# Tuning a nanobody against a DUF1508 protein

A tyrosine stands out on one of the target's β-strands, offering an aromatic ring and a hydroxyl group amid a largely polar surface. The target is a DUF1508 domain-containing protein from Alphaproteobacteria, and the binder is a nanobody with three binding loops, CDR1 to CDR3.

Target sequence: MAGKFELYKDNGGEFRFRLKAGNGETVGTSEGYKQKASAENGIESVKTNAPNESRFEVKEGKNGKWYFNLKAANGQVILSSQGYASEAGAREGTGAVARAADGAKVDDQAI

Starting nanobody: QVQLQESGGGLVQPGGSLRLSCAASGTFDLFNFVGWYRQAPGKERELVASIFGFDKIKYAESVEGRFTISRDNVKNTLYLQMNSLKPEDTAMYYCRDSFTESWGQGTQVTVSS

The predicted pose of the binder on its target:
């Protein structure tokens, strides 16, 4: 089921996006970008890379929670997760990103 | 609800150093996005340094090579080491993460000759 990207300007003056699943749950967030076009390029990079399972990195933090990053081909992190209670939860989250990004439209809230 | 406490600011001469700290009083997730911002009088807040994901570090061009961002995930604390300070670094400094939508009170850095 396709999700959507929400592109927005944060309260620190930078552009960001988040990817929401079809059920409205946020499954990943971006870093901040100085330019809107850079955030838009980040969205396209997520669409390109999310189908490739090898572009995800899953790690346990010292707080005991599990996280994943999605990387572009050049190794740059383009999407990061919230904390999950388990490794299995984090890995299910990578699948949710791939499904949500497929065919996702952009809700541009940064007009 | 996380509350953020910045500390370590002060008055220094040009060329001096300061180390800023940011401690959280609630749940504070340092593995997504965390960053230091600053706001000079009459100007908009700007990103100074950030960590995204596990280890992607970015700096504003004006501070690159002089400032170092780091974190201690055990203490749930973010740091900014500021070297070779210049008058244009004078500002109120703030920390935040991408899941916390509130700002702390900040810590003042004043660089004056």
């Amino acid at each position: 089921m396709a999700g959507k990207f929400e592109l927005y300007k944060d309260n620190g003056g930078e552009f960001r996006f988040r990817l929401k699943a079809g059920n409205g749950e946020t499954v990943g967030t971006s870093e901040g970008y100085k330019q809107k076009a850079s955030a838009e390029n980040g969205i396209e990079s997520v669409k390109t890379n999310a189908p490739n399972e090898s572009r995800f990195e899953v790690k346990e933090g010292k707080n005991g929670k599990w996280y994943f990053n999605l990387k572009a081909a050049n190794g740059q992190v383009i999407l990061s997760s919230q904390g999950y209670a388990s490794e299995a939860g984090a890995r299910e989250g990578t699948g949710a990103v791939a499904r949500a990004a497929d065919g996702a439209k952009v809700d541009d809230q940064a007009i | 609800q996380v509350q953020l406490q910045e500390s370590g600011g002060g008055l220094v001469q040009p060329g001096g150093s300061l180390r800023l700290s940011c401690a959280a009083s609630g749940t504070f997730d340092l593995f997504n996005f965390v960053g230091w911002y600053r706001q000079a009088p009459g100007k908009e807040r700007e990103l100074v340094a950030s960590i995204f994901g596990f280890d992607k570090i970015k700096y504003a061009e004006s501070v690159e090579g002089r400032f170092t961002i780091s974190r201690d995930n055990v203490k749930n604390t973010l740091y900014l080491q500021m070297n070779s300070l210049k008058p244009e670094d004078t500002a109120m400094y703030y920390c935040r993460d991408s899941f916390t939508e509130s700002w702390g009170q900040g810590t003042q850095v004043t660089v004056s000759s």

All structures and effects here come from a structure prediction model, not from measurement, and real binding may differ. Residues are numbered sequentially along each chain, not by an antibody scheme. Every mutation is in the binder, and each variant is compared with the baseline, the best design so far.

## 1. F31L and G53T

F31 in CDR1 rests against target G61 and Y67, while G53 in CDR2 only grazes target N69 and S80. What happens when they become leucine and threonine?

Prediction: Predicted affinity decreases sharply, and the starting design remains the baseline. The binder cannot be placed reliably, so there are no contacts to interpret, and neither mutation can be singled out.

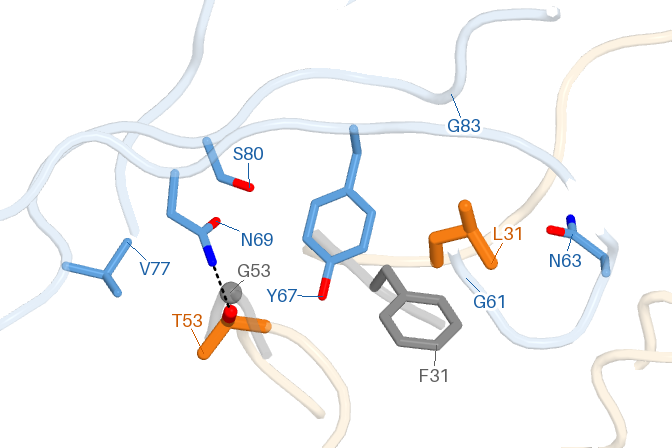
F31L and G53T, with old side chains in gray, new ones in orange and target residues, including G61, Y67, N69 and S80, in blue. Only one of the repeated predictions is pictured each time, with dashes for its possible hydrogen bonds; the description keeps to bonds found in a majority of the models.

## 2. F31I

What if the only change is isoleucine in place of the F31 ring that meets target G61 and Y67?

Prediction: Predicted affinity decreases, so the baseline stays. I31 finds no stable partner, and contacts shift elsewhere, with binder F54 leaving target E57. A side chain that branches next to the backbone may suit this loop poorly.

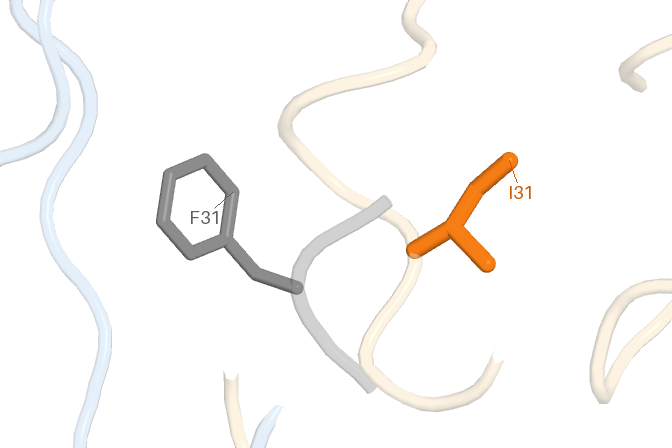
F31I, with the old binder laid onto the new pose and no target residue near enough to draw.

## 3. K56G

K56 in CDR2 forms a salt bridge with target E31 and hydrogen bonds to target Q76 and the V77 backbone. What does removing its side chain do?

Prediction: Predicted affinity is essentially unchanged, and the baseline keeps lysine. G56 loses those contacts, while binder F54 gains a backbone hydrogen bond to target N69 and binder N73 meets target N63. These gains may compensate, or the lysine's bonds may be worth little in competition with water.

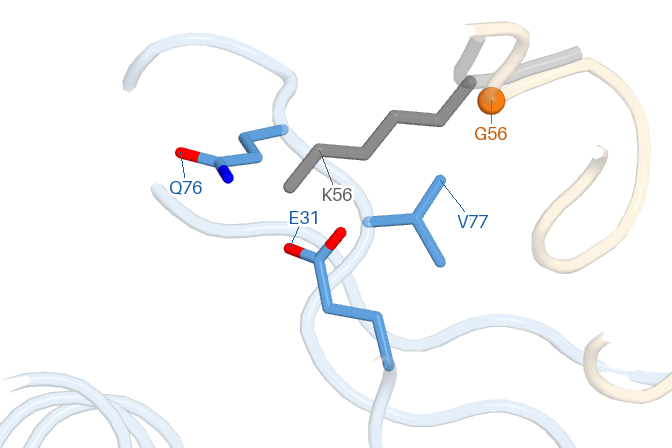
K56G beside target E31, Q76 and V77.

## 4. F31I and N32D

In CDR1, F31 touches target G61 and Y67, and N32 hydrogen bonds to target T29 and the backbone of S80 and S81. How do isoleucine and aspartate fare together?

Prediction: There is a large decrease in predicted affinity, and both are dropped. I31 touches target Y67, but D32 only brushes target S81. Since F31I alone costs less, N32D probably adds to the loss, perhaps because aspartate cannot donate hydrogen bonds as the asparagine amide does.

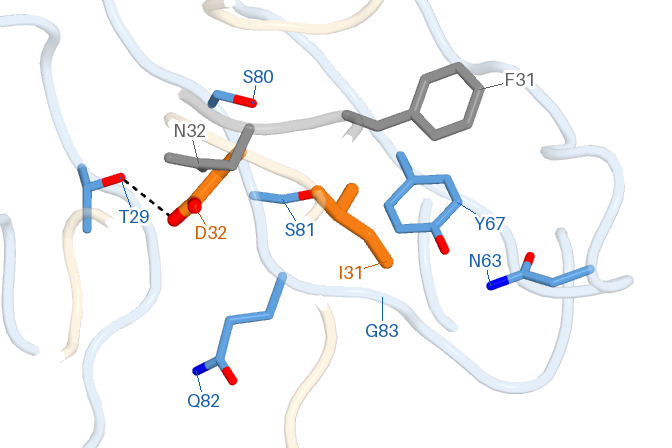
F31I and N32D among target residues including T29, Y67, S80 and S81.

## 5. G53N

Binder G53 makes only glancing contact with target N69 and S80. What follows from putting asparagine there?

Prediction: Predicted affinity decreases steeply, and glycine stays. N53 hydrogen bonds to target N69, but binder N32 loses its bonds to target T29 and the S80 backbone. A side chain here may crowd the interface or distort a turn that needs glycine's flexibility.

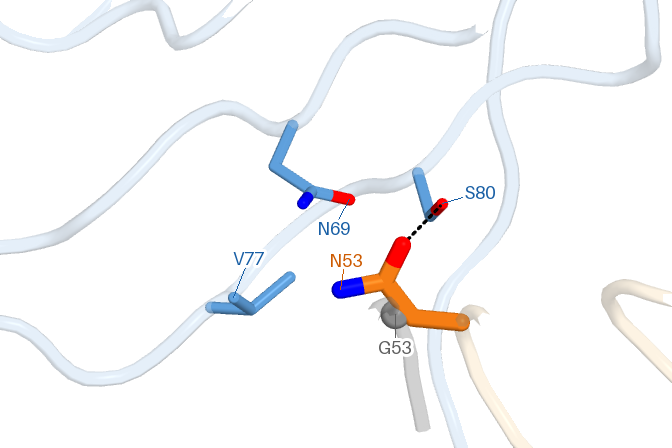
G53N near target N69, V77 and S80.

## 6. F54I

F54 in CDR2 lies across target E57, K59, Y67, F68 and N69. How does isoleucine compare?

Prediction: A large decrease in predicted affinity leaves the baseline as it is. No reliable complex emerges, so the reason is uncertain. A flat ring plausibly covers these strands in a way that a shorter, branched side chain cannot.

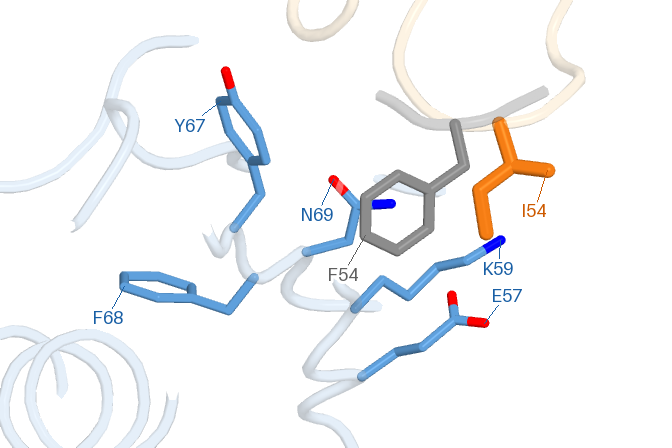
F54I with target E57, K59, Y67, F68 and N69.

## 7. F52L

F52 in CDR2 spans two stretches of the target, T29 to E31 and V77 to S80. What is the effect of leucine here?

Prediction: Predicted affinity decreases greatly, so F52 is retained. L52 still meets target S30, E31, V77 and S80, but no longer T29, I78 or L79. Though hydrophobic, leucine seems to fill this space incompletely.

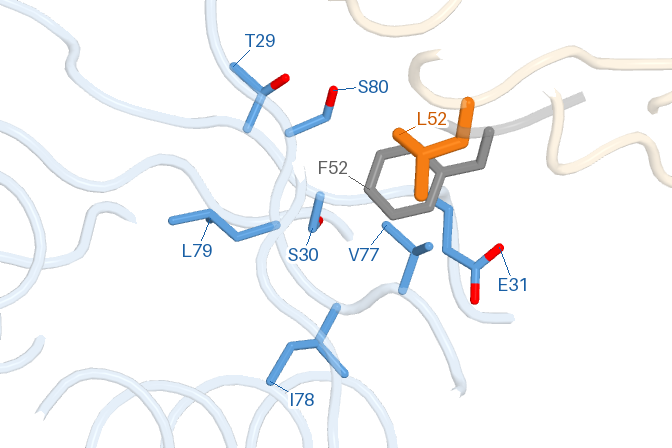
F52L against target T29 to E31 and V77 to S80.

## 8. S98V

S98 in CDR3 hardly reaches target R16 and T29. What happens when this small polar residue becomes valine?

Prediction: Predicted affinity increases, and S98V enters the baseline. V98 sits against target R16, while binder F33 moves from that arginine to target T29 and S80. Binder N32 now bonds to the side chain of target S80. Arginine has a nonpolar stem beneath its charged tip, and valine probably offers it a better packing surface than serine does.

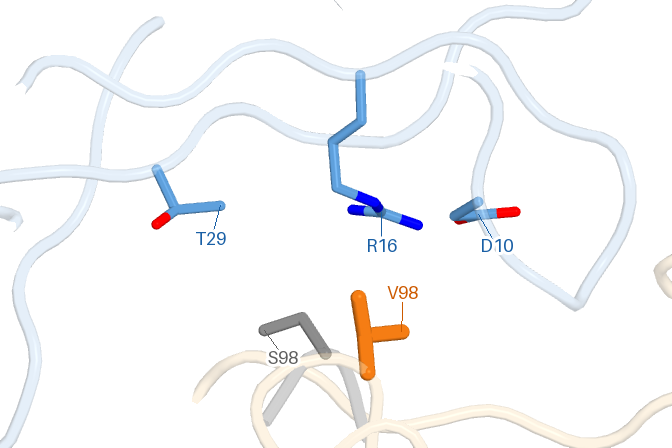
S98V beside target D10, R16 and T29.

## 9. G53E

In the new baseline, the backbone of binder G53 hydrogen bonds to target N69. How does glutamate fare at this position?

Prediction: The decrease in predicted affinity is large, and the mutation is discarded. No dependable binding arrangement is found. Together with the asparagine result, this suggests that the position has little tolerance for a side chain, charged or neutral.

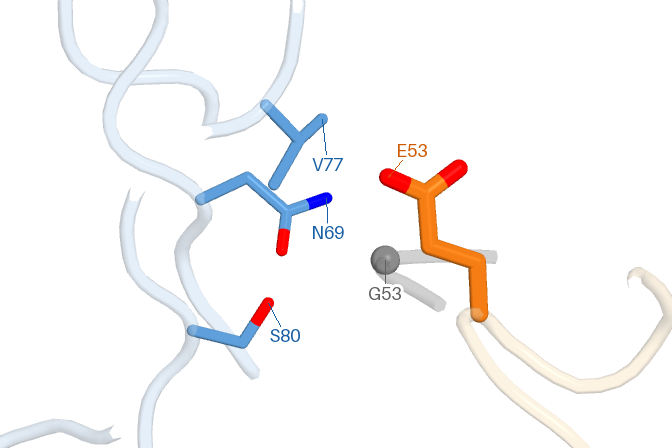
G53E near target N69, V77 and S80.

## 10. D29E and F33V

In CDR1, D29 hydrogen bonds to target N63 and Y67, and F33 touches target T29 and S80. What comes of lengthening the acid and replacing the ring with valine?

Prediction: The pair increases predicted affinity and joins S98V in the baseline. Binder E29 forms a salt bridge with target K65, V33 keeps the contact with target T29, and binder F99 gains target G28 and S81. The new charge pair may help, or valine may leave CDR3 room to settle, but the two contributions cannot be separated.

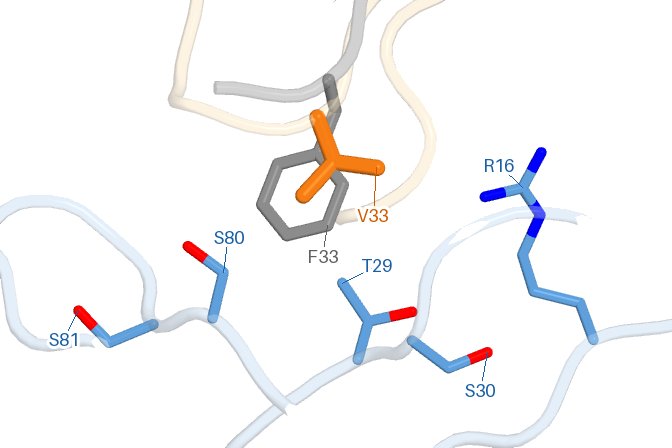
F33V with target R16, T29, S30, S80 and S81.

## 11. F52L

Binder F52 now touches target S30, E31 and V77 to S80. What does leucine do in this altered setting?

Prediction: Once more, predicted affinity decreases sharply, and the baseline stands. L52 misses target I78 and L79, and binder N32 loses its bond to target S80. The same result in two backgrounds supports the idea that the ring's breadth matters.

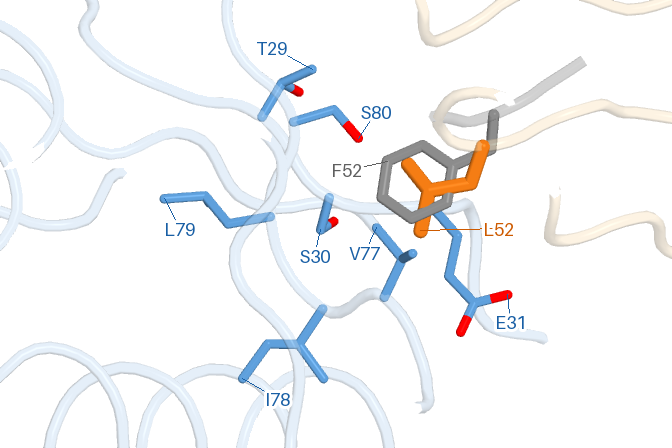
F52L with target residues including E31, V77, I78 and L79.

## 12. N32W

Binder N32 leans on target Y67 and hydrogen bonds to target S80. What if it becomes tryptophan?

Prediction: Predicted affinity decreases, and asparagine is kept. W32 still touches the tyrosine but gives up the hydrogen bond and gains no new partner. A compact amide appears more useful here than extra aromatic surface.

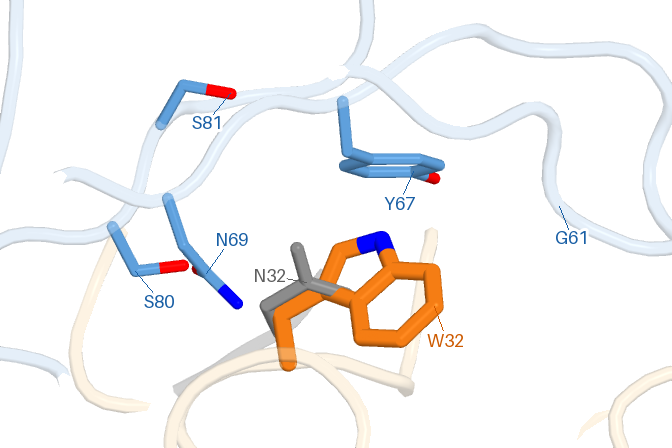
N32W among target G61, Y67, N69, S80 and S81.

## 13. F52Y and F99L

F52 contacts target S30, E31 and V77 to S80, while F99 in CDR3 covers target T26 to T29, S81 and Q82. How do tyrosine and leucine perform in their places?

Prediction: Together they greatly decrease predicted affinity, and neither is carried forward. Y52 hydrogen bonds to the backbone of target E31 and L79 but packs less widely, and L99 retains only target T29 and Q82. Lost packing at either position could be responsible.

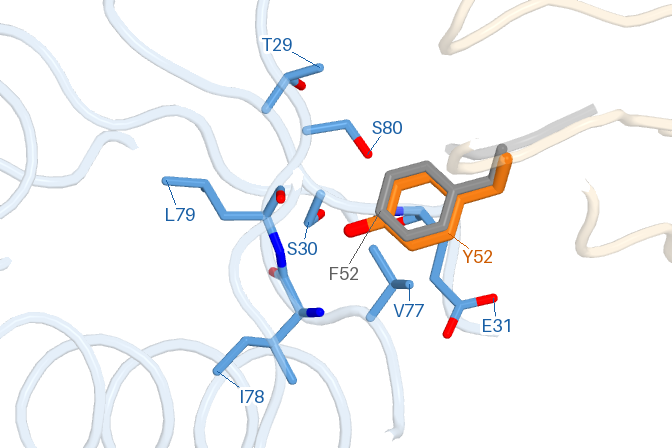
F52Y against target T29 to E31 and V77 to S80.

## 14. F99L

What happens when leucine alone replaces F99, the ring lying over target T26 to T29, S81 and Q82?

Prediction: This mutation by itself causes a large decrease in predicted affinity, so F99 stays. L99 holds no lasting contact, and binder V33 parts from target T29. The broad ring probably anchors CDR3, since a target glycine such as G28 lets it lie close to the strand.

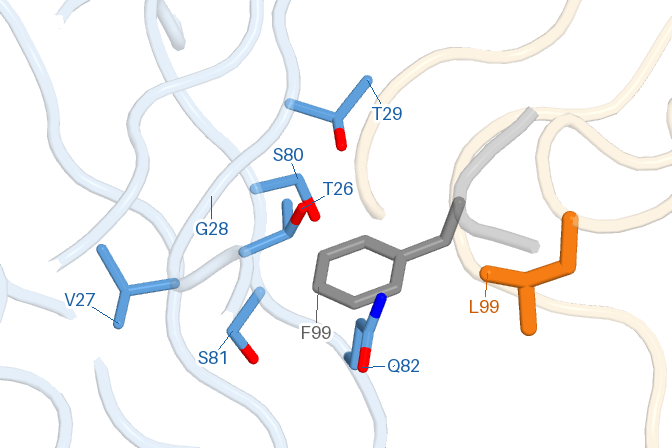
F99L over target T26 to T29 and S80 to Q82.

## 15. V33D

V33 in CDR1 rests on target T29. What does a negative charge do here?

Prediction: Predicted affinity decreases, and valine remains. D33 forms a salt bridge with target R16 but leaves T29, and binder F99 loses target G28. The charge pair may not repay the lost packing and the cost of stripping water from aspartate.

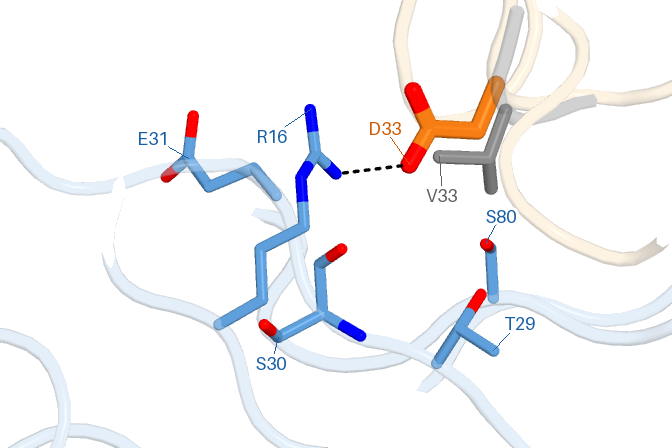
V33D beside target R16, T29, S30, E31 and S80.

## 16. F31G

In the current baseline, binder F31 touches only target Y67. What results from changing it to glycine?

Prediction: An increase in predicted affinity brings F31G into the baseline. G31 has no stable target contact, and the one gain is a hydrogen bond from binder E101 in CDR3 to target Y8. Local contacts do not explain the result. Glycine may allow a loop shape that isoleucine would resist, although the two are tested on different baselines.

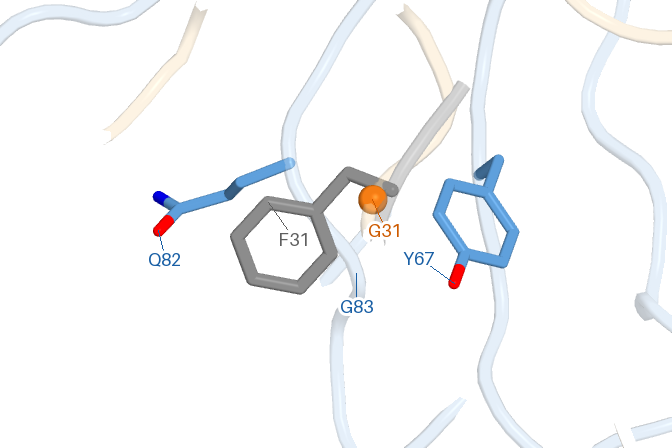
F31G near target Y67, Q82 and G83.

## 17. F52Y

Binder F52 still lies against target S30, E31 and V77 to S80. What is the effect of adding just a hydroxyl group to its ring?

Prediction: Predicted affinity decreases, and the baseline keeps phenylalanine. Y52 gains hydrogen bonds to the backbone of target E31 and L79 but loses packing against I78 and L79. Accommodating the hydroxyl probably shifts the ring out of its closest fit.

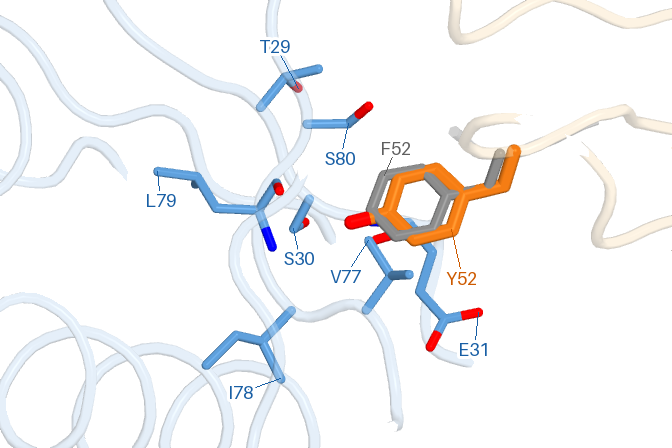
F52Y with target residues including E31, I78 and L79.

## 18. K56S and R96K

K56 bonds to target E31 and Q76. R96 in CDR3 lies against target D10 and forms a salt bridge with it, close to the like charge of target R16. How do serine and lysine compare?

Prediction: With both mutations, predicted affinity decreases, and neither is adopted. S56 loses its partners, while K96 keeps the salt bridge and the nearby like charge but loses the packing. The neutral K56G result hints that R96K contributes, though no variant isolates it.

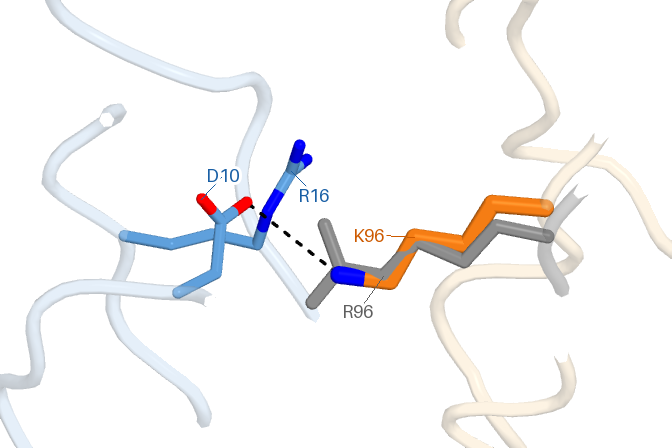
R96K beside target D10 and R16.

## 19. F52M

How does flexible methionine fare in place of the F52 ring, which meets target S30, E31 and V77 to S80?

Prediction: Predicted affinity decreases, leaving the baseline unchanged. M52 reaches all of these except target I78, but binder N32 loses its bond to target S80, and binder F54 slips from target E57 and N69. The rigid ring may help position its neighbours as well as fill its own space.

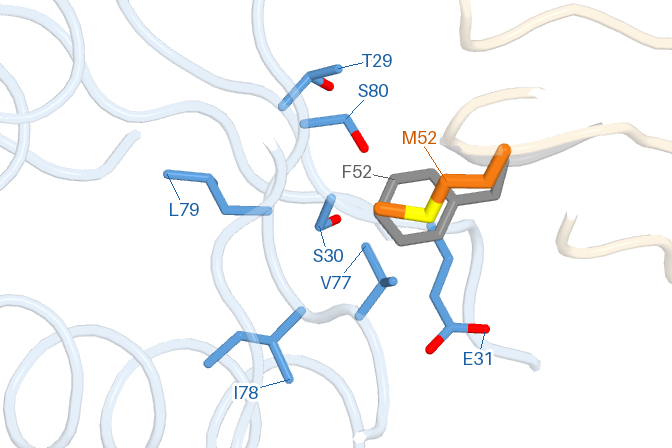
F52M against target T29 to E31 and V77 to S80.

## The resulting design

The best design is variant 16, which carries D29E, F31G, F33V and S98V. Its predicted affinity is far higher than that of the starting nanobody, and its interface is modelled with confidence.

Final sequence: QVQLQESGGGLVQPGGSLRLSCAASGTFELGNVVGWYRQAPGKERELVASIFGFDKIKYAESVEGRFTISRDNVKNTLYLQMNSLKPEDTAMYYCRDVFTESWGQGTQVTVSS

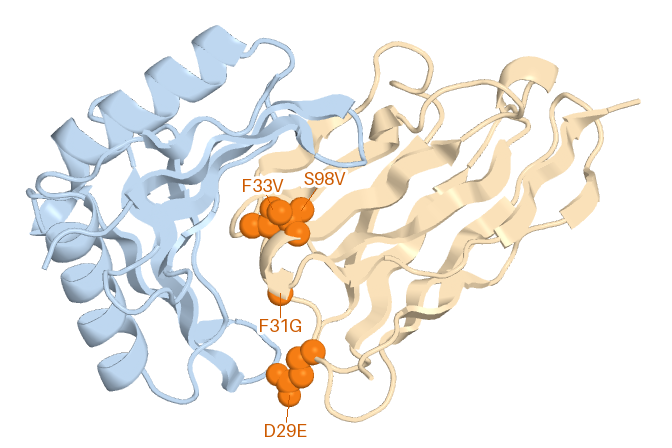
The whole final complex, with the target in pale blue, the binder in pale orange and side chains that differ from the start as orange spheres.

## What this target wants from a binder

The predictions favor an interface carried by three binder phenylalanines. F52 fits against target S30, E31 and V77 to S80; F54 covers target E57, K59, Y67 and N69; and F99 lies over target T26 to T29, S81 and Q82. The evidence is fullest at position 52, where leucine, methionine and tyrosine all lower predicted affinity.

Around these rings, the predictions favor small binder residues: glycine at 53, asparagine at 32 to bond with target S80, and valine at 98 against target R16. Valine is preferred to aspartate at 33, and glycine suits 31 in the later background. Glutamate at 29 is supported only together with F33V, while the K56 side chain appears dispensable in the starting design.

The changes to avoid, according to the predictions, are swapping the three rings for aliphatic side chains, adding a side chain at binder position 53, and placing bulk or negative charge at 32. A new polar bond is not reason enough to keep a mutation: G53N, V33D and F52Y each add at least one, yet each gives up existing contacts and decreases predicted affinity.